# Mutating a minibinder against an HTH LytTR-type domain-containing protein

The target was an HTH LytTR-type domain-containing protein from Eubacteriales.

Target sequence: MDVEIRLDATRRKPRFIIETAEMTPELTRLFQQLTARAAIPIIGYQQDKAFPLQQDSLVRVWAANGHVYAATETDEFLLRQRLWELEERLDSHHFIRISNSEIINLRRVIAFDLSLTGTICVSLQGGQISYVSRRYVRTIRQALGL

Starting binder: GSDVKFIFEFPTNGLLNEYIELFQSMREFGELFREGKPEHLKRMMELYDRIRKLAALMPEEEKRYIYMVFELALRGANVRIVVQ

Here is the predicted structure of the unmutated complex.
Amino acid sequence: MDVEIRLDATRRKPRFIIETAEMTPELTRLFQQLTARAAIPIIGYQQDKAFPLQQDSLVRVWAANGHVYAATETDEFLLRQRLWELEERLDSHHFIRISNSEIINLRRVIAFDLSLTGTICVSLQGGQISYVSRRYVRTIRQALGL
Amino acid sequence: GSDVKFIFEFPTNGLLNEYIELFQSMREFGELFREGKPEHLKRMMELYDRIRKLAALMPEEEKRYIYMVFELALRGANVRIVVQ
């Protein structure tokens, strides 16, 4: 599989071309995956390894101690992106900011506990618990249609 | 397997050196990622930081294609850069 980048000062617009003898089901799937992305590939770092992360597998993303982290159902990773960059690029139909320091994936929420005063407790896949900060409670109620 | 070639053509917008560095960084990141050696992790973090910064300089209409190149590099594509 080859990629050729042509840098041409005379062009006005970018162009993408696939040269293949056959459009296989595998190539069609790859093309759909490539074209569905609206953000830089997310690379998670754990121990001494790098892992490409799929957005739909992310449960939560948060900032702490000058670093940004992501959790899947089973694992945590260091990210090399800022939280605001992720917020701009993650699918806004599924990802929502719940505080100045945290974004959650609504597809990975098990339950919202609305009985608390001044916050919402969020139960997430993998036994994870997060709290909606006071500033974000109204936003979350609106997203839930409450 | 199959002889598949992905071609991406970019206007340079007065940023030729930045485009070259961007795609060279993606190529190096992909190579180090495939090797999977712990000693490369620090370099990979530096390359990723640089890729993000360089991509942010590019016009929004090109960013989708730029991200596709990076994804292909992560999947083991051989990346060749041609200045025309």
């Amino acid at each position: 599989m080859d990629v050729e980048i042509r840098l041409d000062a005379t062009r006005r617009k970018p162009r993408f071309i696939i040269e293949t003898a056959e459009m296989t089901p595998e190539l069609t799937r790859l093309f759909q995956q490539l074209t569905a992305r609206a953000a830089i590939p997310i690379i998670g770092y754990q121990q001494d390894k790098a892992f490409p992360l799929q957005q739909d597998s992310l449960v939560r993303v948060w900032a702490a101690n000058g670093h940004v982290y992501a959790a899947t159902e089973t694992d945590e990773f260091l990210l090399r992106q800022r939280l605001w960059e992720l917020e701009e690029r993650l699918d806004s139909h599924h990802f929502i900011r719940i505080s100045n320091s945290e974004i959650i994936n609504l597809r990975r929420v098990i339950a919202f506990d609305l009985s608390l005063t001044g916050t919402i407790c969020v139960s997430l896949q993998g036994g994870q618990i997060s709290y909606v900060s006071r500033r974000y409670v109204r936003t979350i109620r609106q997203a839930l249609g409450l | 397997g199959s002889d598949v070639k992905f071609i991406f053509e970019f206007p340079t917008n007065g940023l030729l050196n930045e485009y070259i560095e961007l795609f060279q960084s993606m190529r190096e990141f992909g190579e180090l990622f495939r090797e999977g050696k712990p000693e490369h992790l620090k370099r990979m973090m530096e390359l990723y930081d640089r890729i993000r910064k360089l991509a942010a300089l590019m016009p929004e209409e090109e960013k989708r294609y730029i991200y596709m190149v990076f994804e292909l590099a992560l999947r083991g594509a051989n990346v060749r850069i041609v200045v025309q």

All structures and binding effects described here were computed, and would need confirming by experiment.

## M45E+R80S+Q84R

I'd call M45E+R80S+Q84R neutral for predicted binding, so the starting design remained the reference. Binder E45 traded packing on target Y45 for a salt bridge with target R80. Binder S80 gave up a salt bridge to target E4 but hydrogen-bonded to the target V3 backbone, while R84 put positive charge near target R6. Gains and losses may have cancelled.

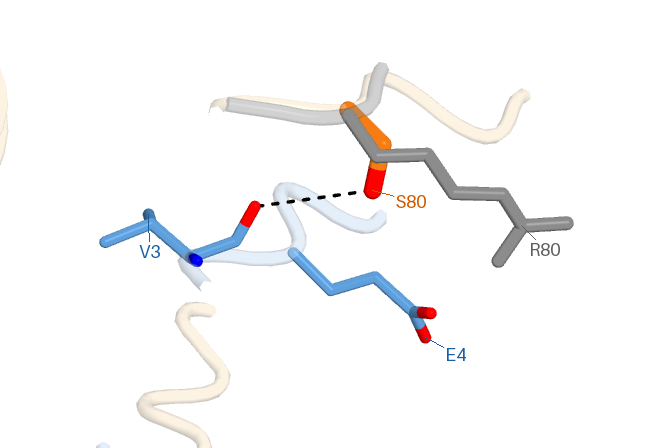
Binder R80S near target V3 and E4, with the old side chain gray, the new one orange and target residues blue. Dashes in these pictures mark polar contacts in a single prediction; a bond that most other predictions lack is treated as absent in the text.

## K5L

The sequence containing K5L was predicted to bind about as tightly as the reference. On the binder's first strand, lysine had formed a salt bridge with target E4 while sitting near positive R6. Leucine removed both attraction and repulsion and lay against target D2 and E19, apparently an even trade.

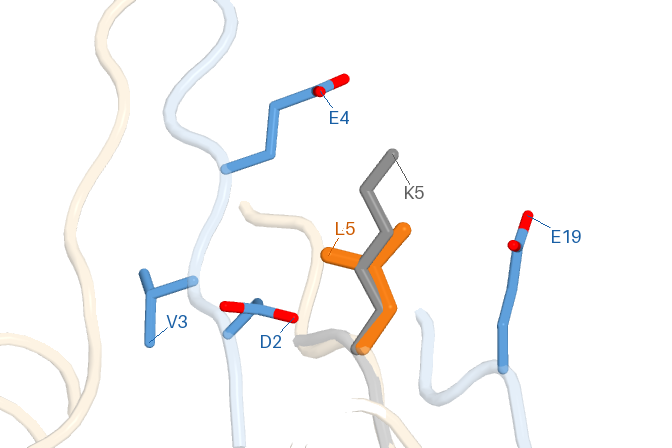
Binder K5L beside target D2, E4 and E19.

## Q84V

With Q84V, the modelled complex seemed far more loosely bound. The binder's terminal glutamine had rested against target R6 and D8, with a backbone hydrogen bond to L7. Valine may suit those charged neighbours poorly, but the variant could not be placed reliably enough to tell.

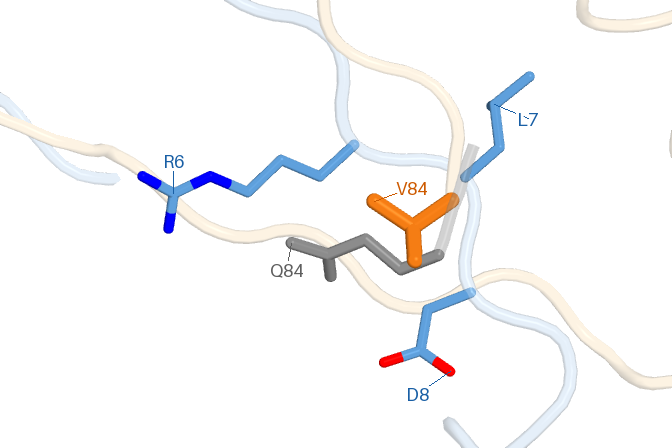
Binder Q84V overlaid on the reference pose, with target R6, L7 and D8.

## I7N+N78Y+V79L

The set I7N+N78Y+V79L fell far below the reference in predicted binding. All lay in binder strands: I7 had paired with target I17 and covered R6 and E19, N78 had hydrogen-bonded to target D2, and V79 had only grazed the target. No dependable pose emerged, and I could not single out a cause.

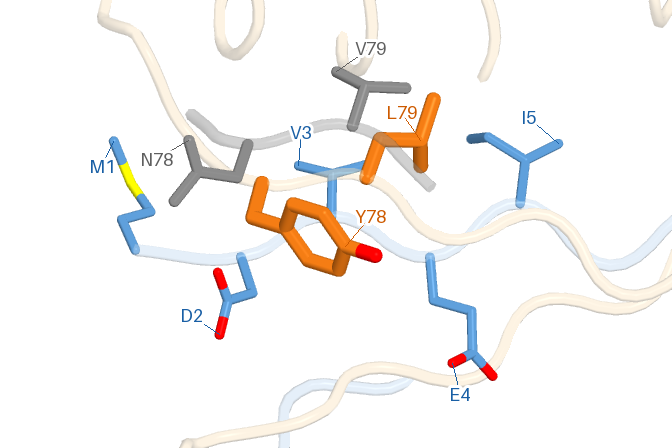
Binder N78Y+V79L overlaid on the reference pose, along target M1 to I5.

## V82E

V82E in the binder was expected to leave affinity intact. This second-strand position kept its backbone hydrogen bonds to target I5 and L7, which perhaps mattered more than the new like charge beside target E4.

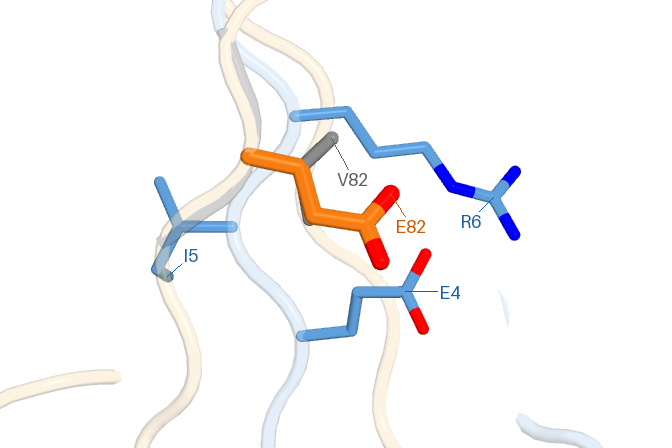
Binder V82E near target E4, I5 and R6.

## F10P+F23L+L72F

The computed binding verdict on F10P+F23L+L72F was that it worsened. Binder F10 had made backbone hydrogen bonds to target R6 and D8; proline, which lacks an amide hydrogen, made neither. In the binder's helices, L23 no longer reached target L7, while F72 added contact with target F16. I suspected the broken strand pairing, although no variant isolated it.

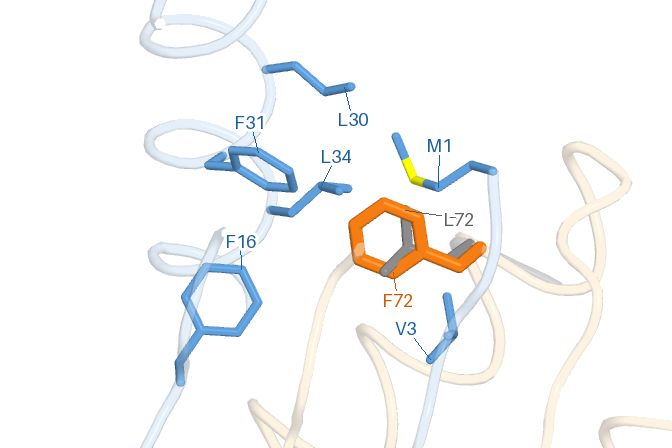
Binder L72F among target M1, V3, F16 and L34.

## R75Y

I'd call R75Y neutral for modelled binding. In the binder's third helix, tyrosine still leaned on target L30 but lost arginine's hydrogen bond to Q33, suggesting that this bond contributed little.

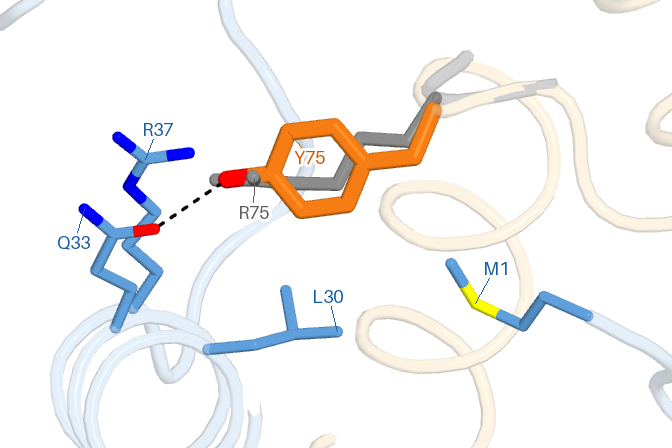
Binder R75Y near target L30 and Q33.

## F8L

The F8L sequence bound with essentially unchanged tightness in the prediction. The smaller side chain retained target F16 but lost V3 and I5. The first strand's backbone bonds to target E4 and R6 survived, which may explain the tolerance.

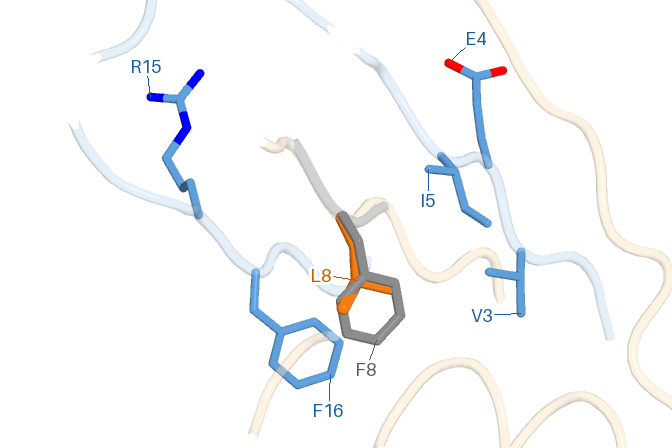
Binder F8L beside target V3, I5 and F16.

## F29W

With F29W, the predicted complex seemed just as tightly bound. Either ring in the binder's first helix met target I43, and the larger one found no new partner. Nearby, binder F33 lost contact with target A50.

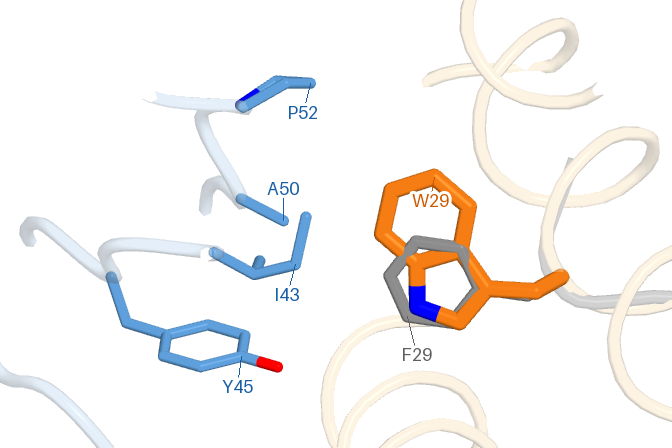
Binder F29W near target I43, A50 and P52.

## I7L+M68Y+V83M

Against the reference, I7L+M68Y+V83M underperformed by a wide margin in computed binding. Binder I7 had paired with target I17, M68 in the third helix had nestled against target F16 and L34, and V83 had hardly reached target L7. Tyrosine might have crowded its site, or losing β-branched residues might have weakened the strands, but there was no trustworthy pose to check.

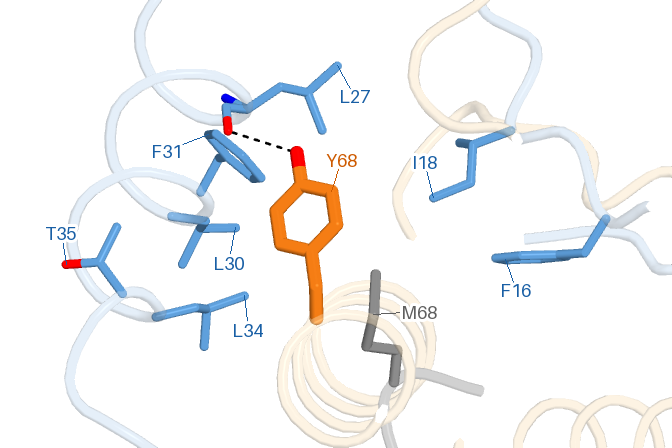
Binder M68Y overlaid on the reference pose, among target F16, F31 and L34.

## R80S

R80S alone in the binder was expected to raise affinity, and this variant became the reference. Serine preserved the second strand's pairing with target V3 and I5, replacing the salt bridge to E4 with a hydrogen bond to the V3 backbone. A short polar side chain may secure that pairing better than a flexible arginine. The result also suggested that M45E, Q84R or both had masked the benefit earlier.

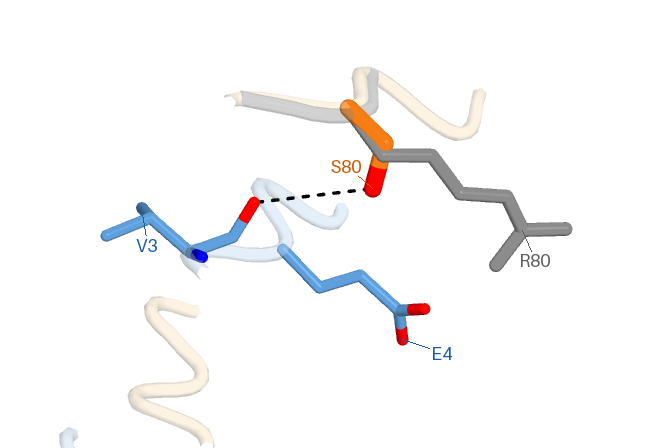
Binder R80S beside target V3 and E4.

## F8Y

For F8Y, the verdict was that predicted binding held steady. Tyrosine kept phenylalanine's contacts with target V3, I5 and F16, along with the strand pairing, and its hydroxyl brought no evident advantage.

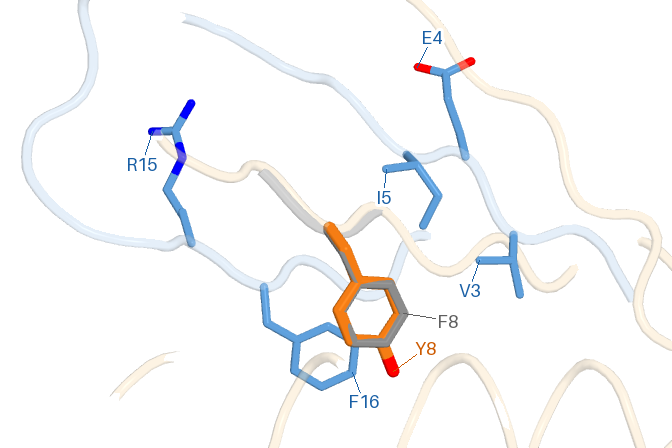
Binder F8Y among target V3, I5 and F16.

## K5F

I'd call K5F a draw for predicted binding. The ring spread over target D2, E4 and E19, and both the E4 salt bridge and the like charge near R6 disappeared. As with leucine, the backbone bond to target E19 persisted.

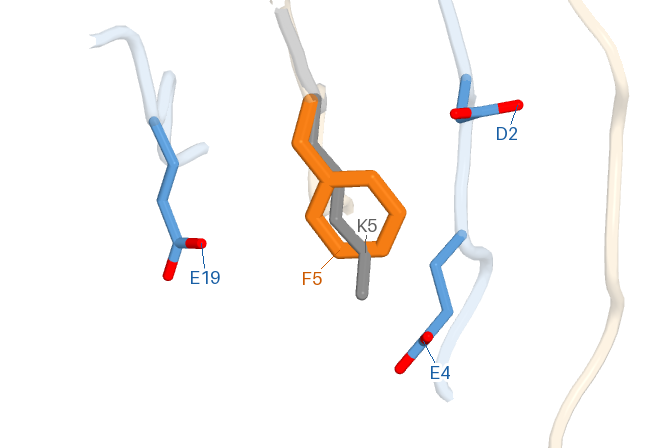
Binder K5F near target D2, E4 and E19.

## H40N+R52E+E62N

The sequence containing H40N+R52E+E62N was predicted to bind more tightly and became the reference, retaining R80S. In the second helix, binder R52 had engaged target E85, Q81 and the R80 backbone; E52 instead formed a salt bridge with target R89. Binder position 40 made no persistent target contact before or after, and position 62 stayed against target P14. The new charge pairing was a plausible cause, but the mutations were not tested separately.

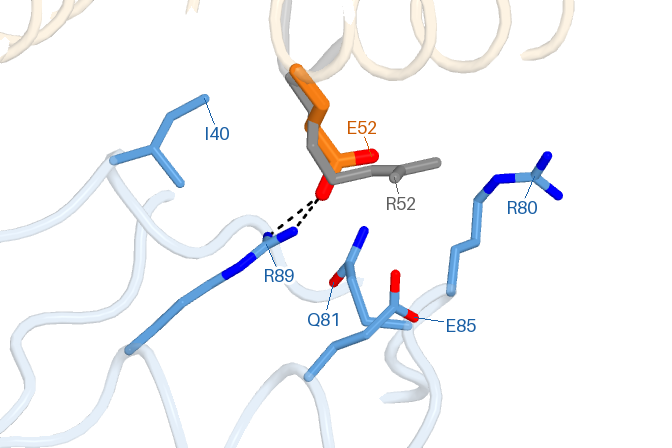
Binder R52E with target R80, Q81, E85 and R89.

## F33L

With F33L, the modelled complex seemed more tightly bound, and the mutation joined the reference. Leucine in the first helix touched target A50 and P52, just as phenylalanine had. Elsewhere, binder M44 reached target A50 and binder E71 hydrogen-bonded to target Q54, so the smaller side chain may have let the helices settle more snugly.

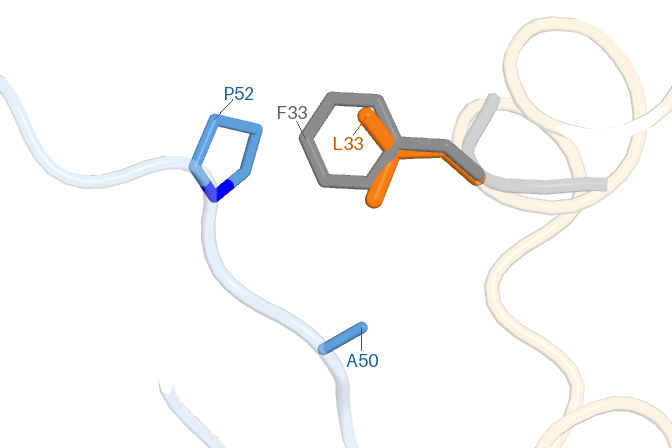
Binder F33L against target A50 and P52.

## R75K

R75K roughly matched the reference in predicted binding. Like tyrosine before it, lysine kept the contact with target L30 and dropped the hydrogen bond to Q33, again implying that the bond was dispensable.

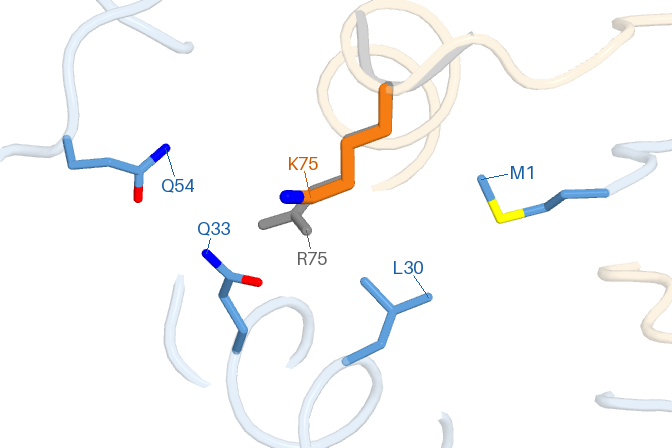
Binder R75K near target L30, Q33 and Q54.

## F6D+L41K+E71Y

F6D+L41K+E71Y in the binder was expected to lower affinity sharply. On the first strand, F6 had filled a hydrophobic site formed by target M1, F16, I18, L27 and L30. Aspartate abandoned that site and the backbone bonds to target D2 and E4. Binder K41 gained a salt bridge to target D48, while Y71 lost glutamate's bonds to target R37 and Q54, and the binder shifted position. The cost of burying a charge made F6D my main suspect, though the other mutations may have contributed.

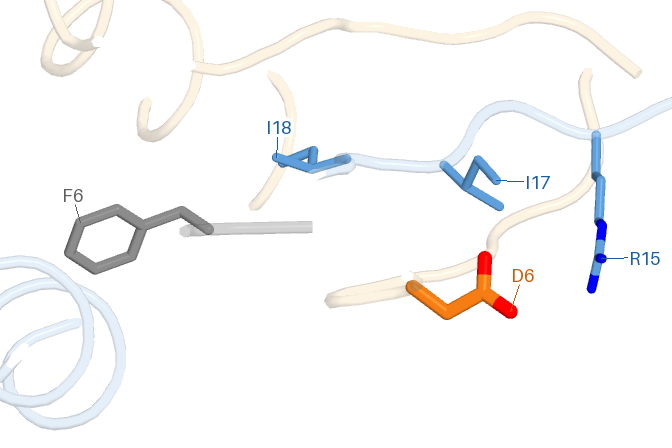
Binder F6D near target R15, I17 and I18, with the old binder overlaid on the new pose.

## The final design

The best design carried F33L+H40N+R52E+E62N+R80S. It was predicted to bind far better than the start, with a confidently modelled interface.

Final binder: GSDVKFIFEFPTNGLLNEYIELFQSMREFGELLREGKPENLKRMMELYDRIEKLAALMPEENKRYIYMVFELALRGANVSIVVQ

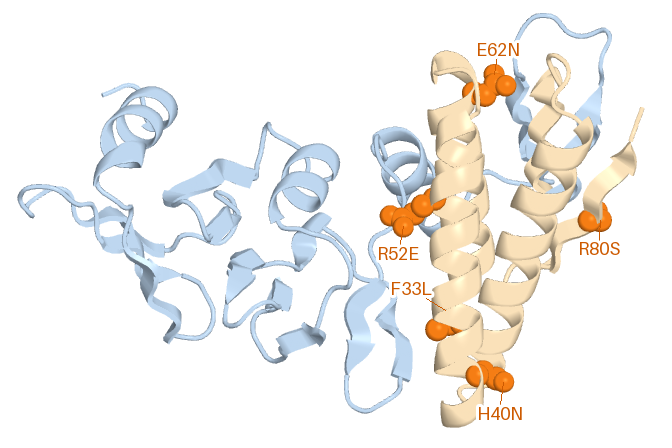
The final complex, with the target pale blue, the binder pale orange and side chains that differ from the start as orange spheres.

## What this target wants from a binder

The predictions favored extensive strand pairing. Binder residues 4 to 10 ran between the target strands spanning roughly D2 to D8 and R15 to E19, while binder 78 to 84 paired with target M1 to L7. Hydrophobic side chains at binder F6, F10, F23, M68 and L72 covered the adjoining nonpolar surface, and acidic E9 met target R6, R11 and R15. Several of these roles rested on the modelled contacts alone.

At binder position 80, serine was preferred to arginine. Along the helices, the predictions favored leucine over phenylalanine at 33, against target A50 and P52, and glutamate at 52 facing target R89, at least in company with binder N40 and N62. There was latitude at binder 5 (lysine, leucine or phenylalanine), 8 (leucine or an aromatic), 29 (phenylalanine or tryptophan), 75 (a side chain that reaches target L30) and 82 (valine or glutamate).

The clearest thing to avoid was valine at binder 84, which by itself caused a large predicted loss. On the less direct evidence of combined mutations, the predictions also favored keeping I7, keeping proline out of the paired strand, and leaving no charge in the hydrophobic site occupied by F6.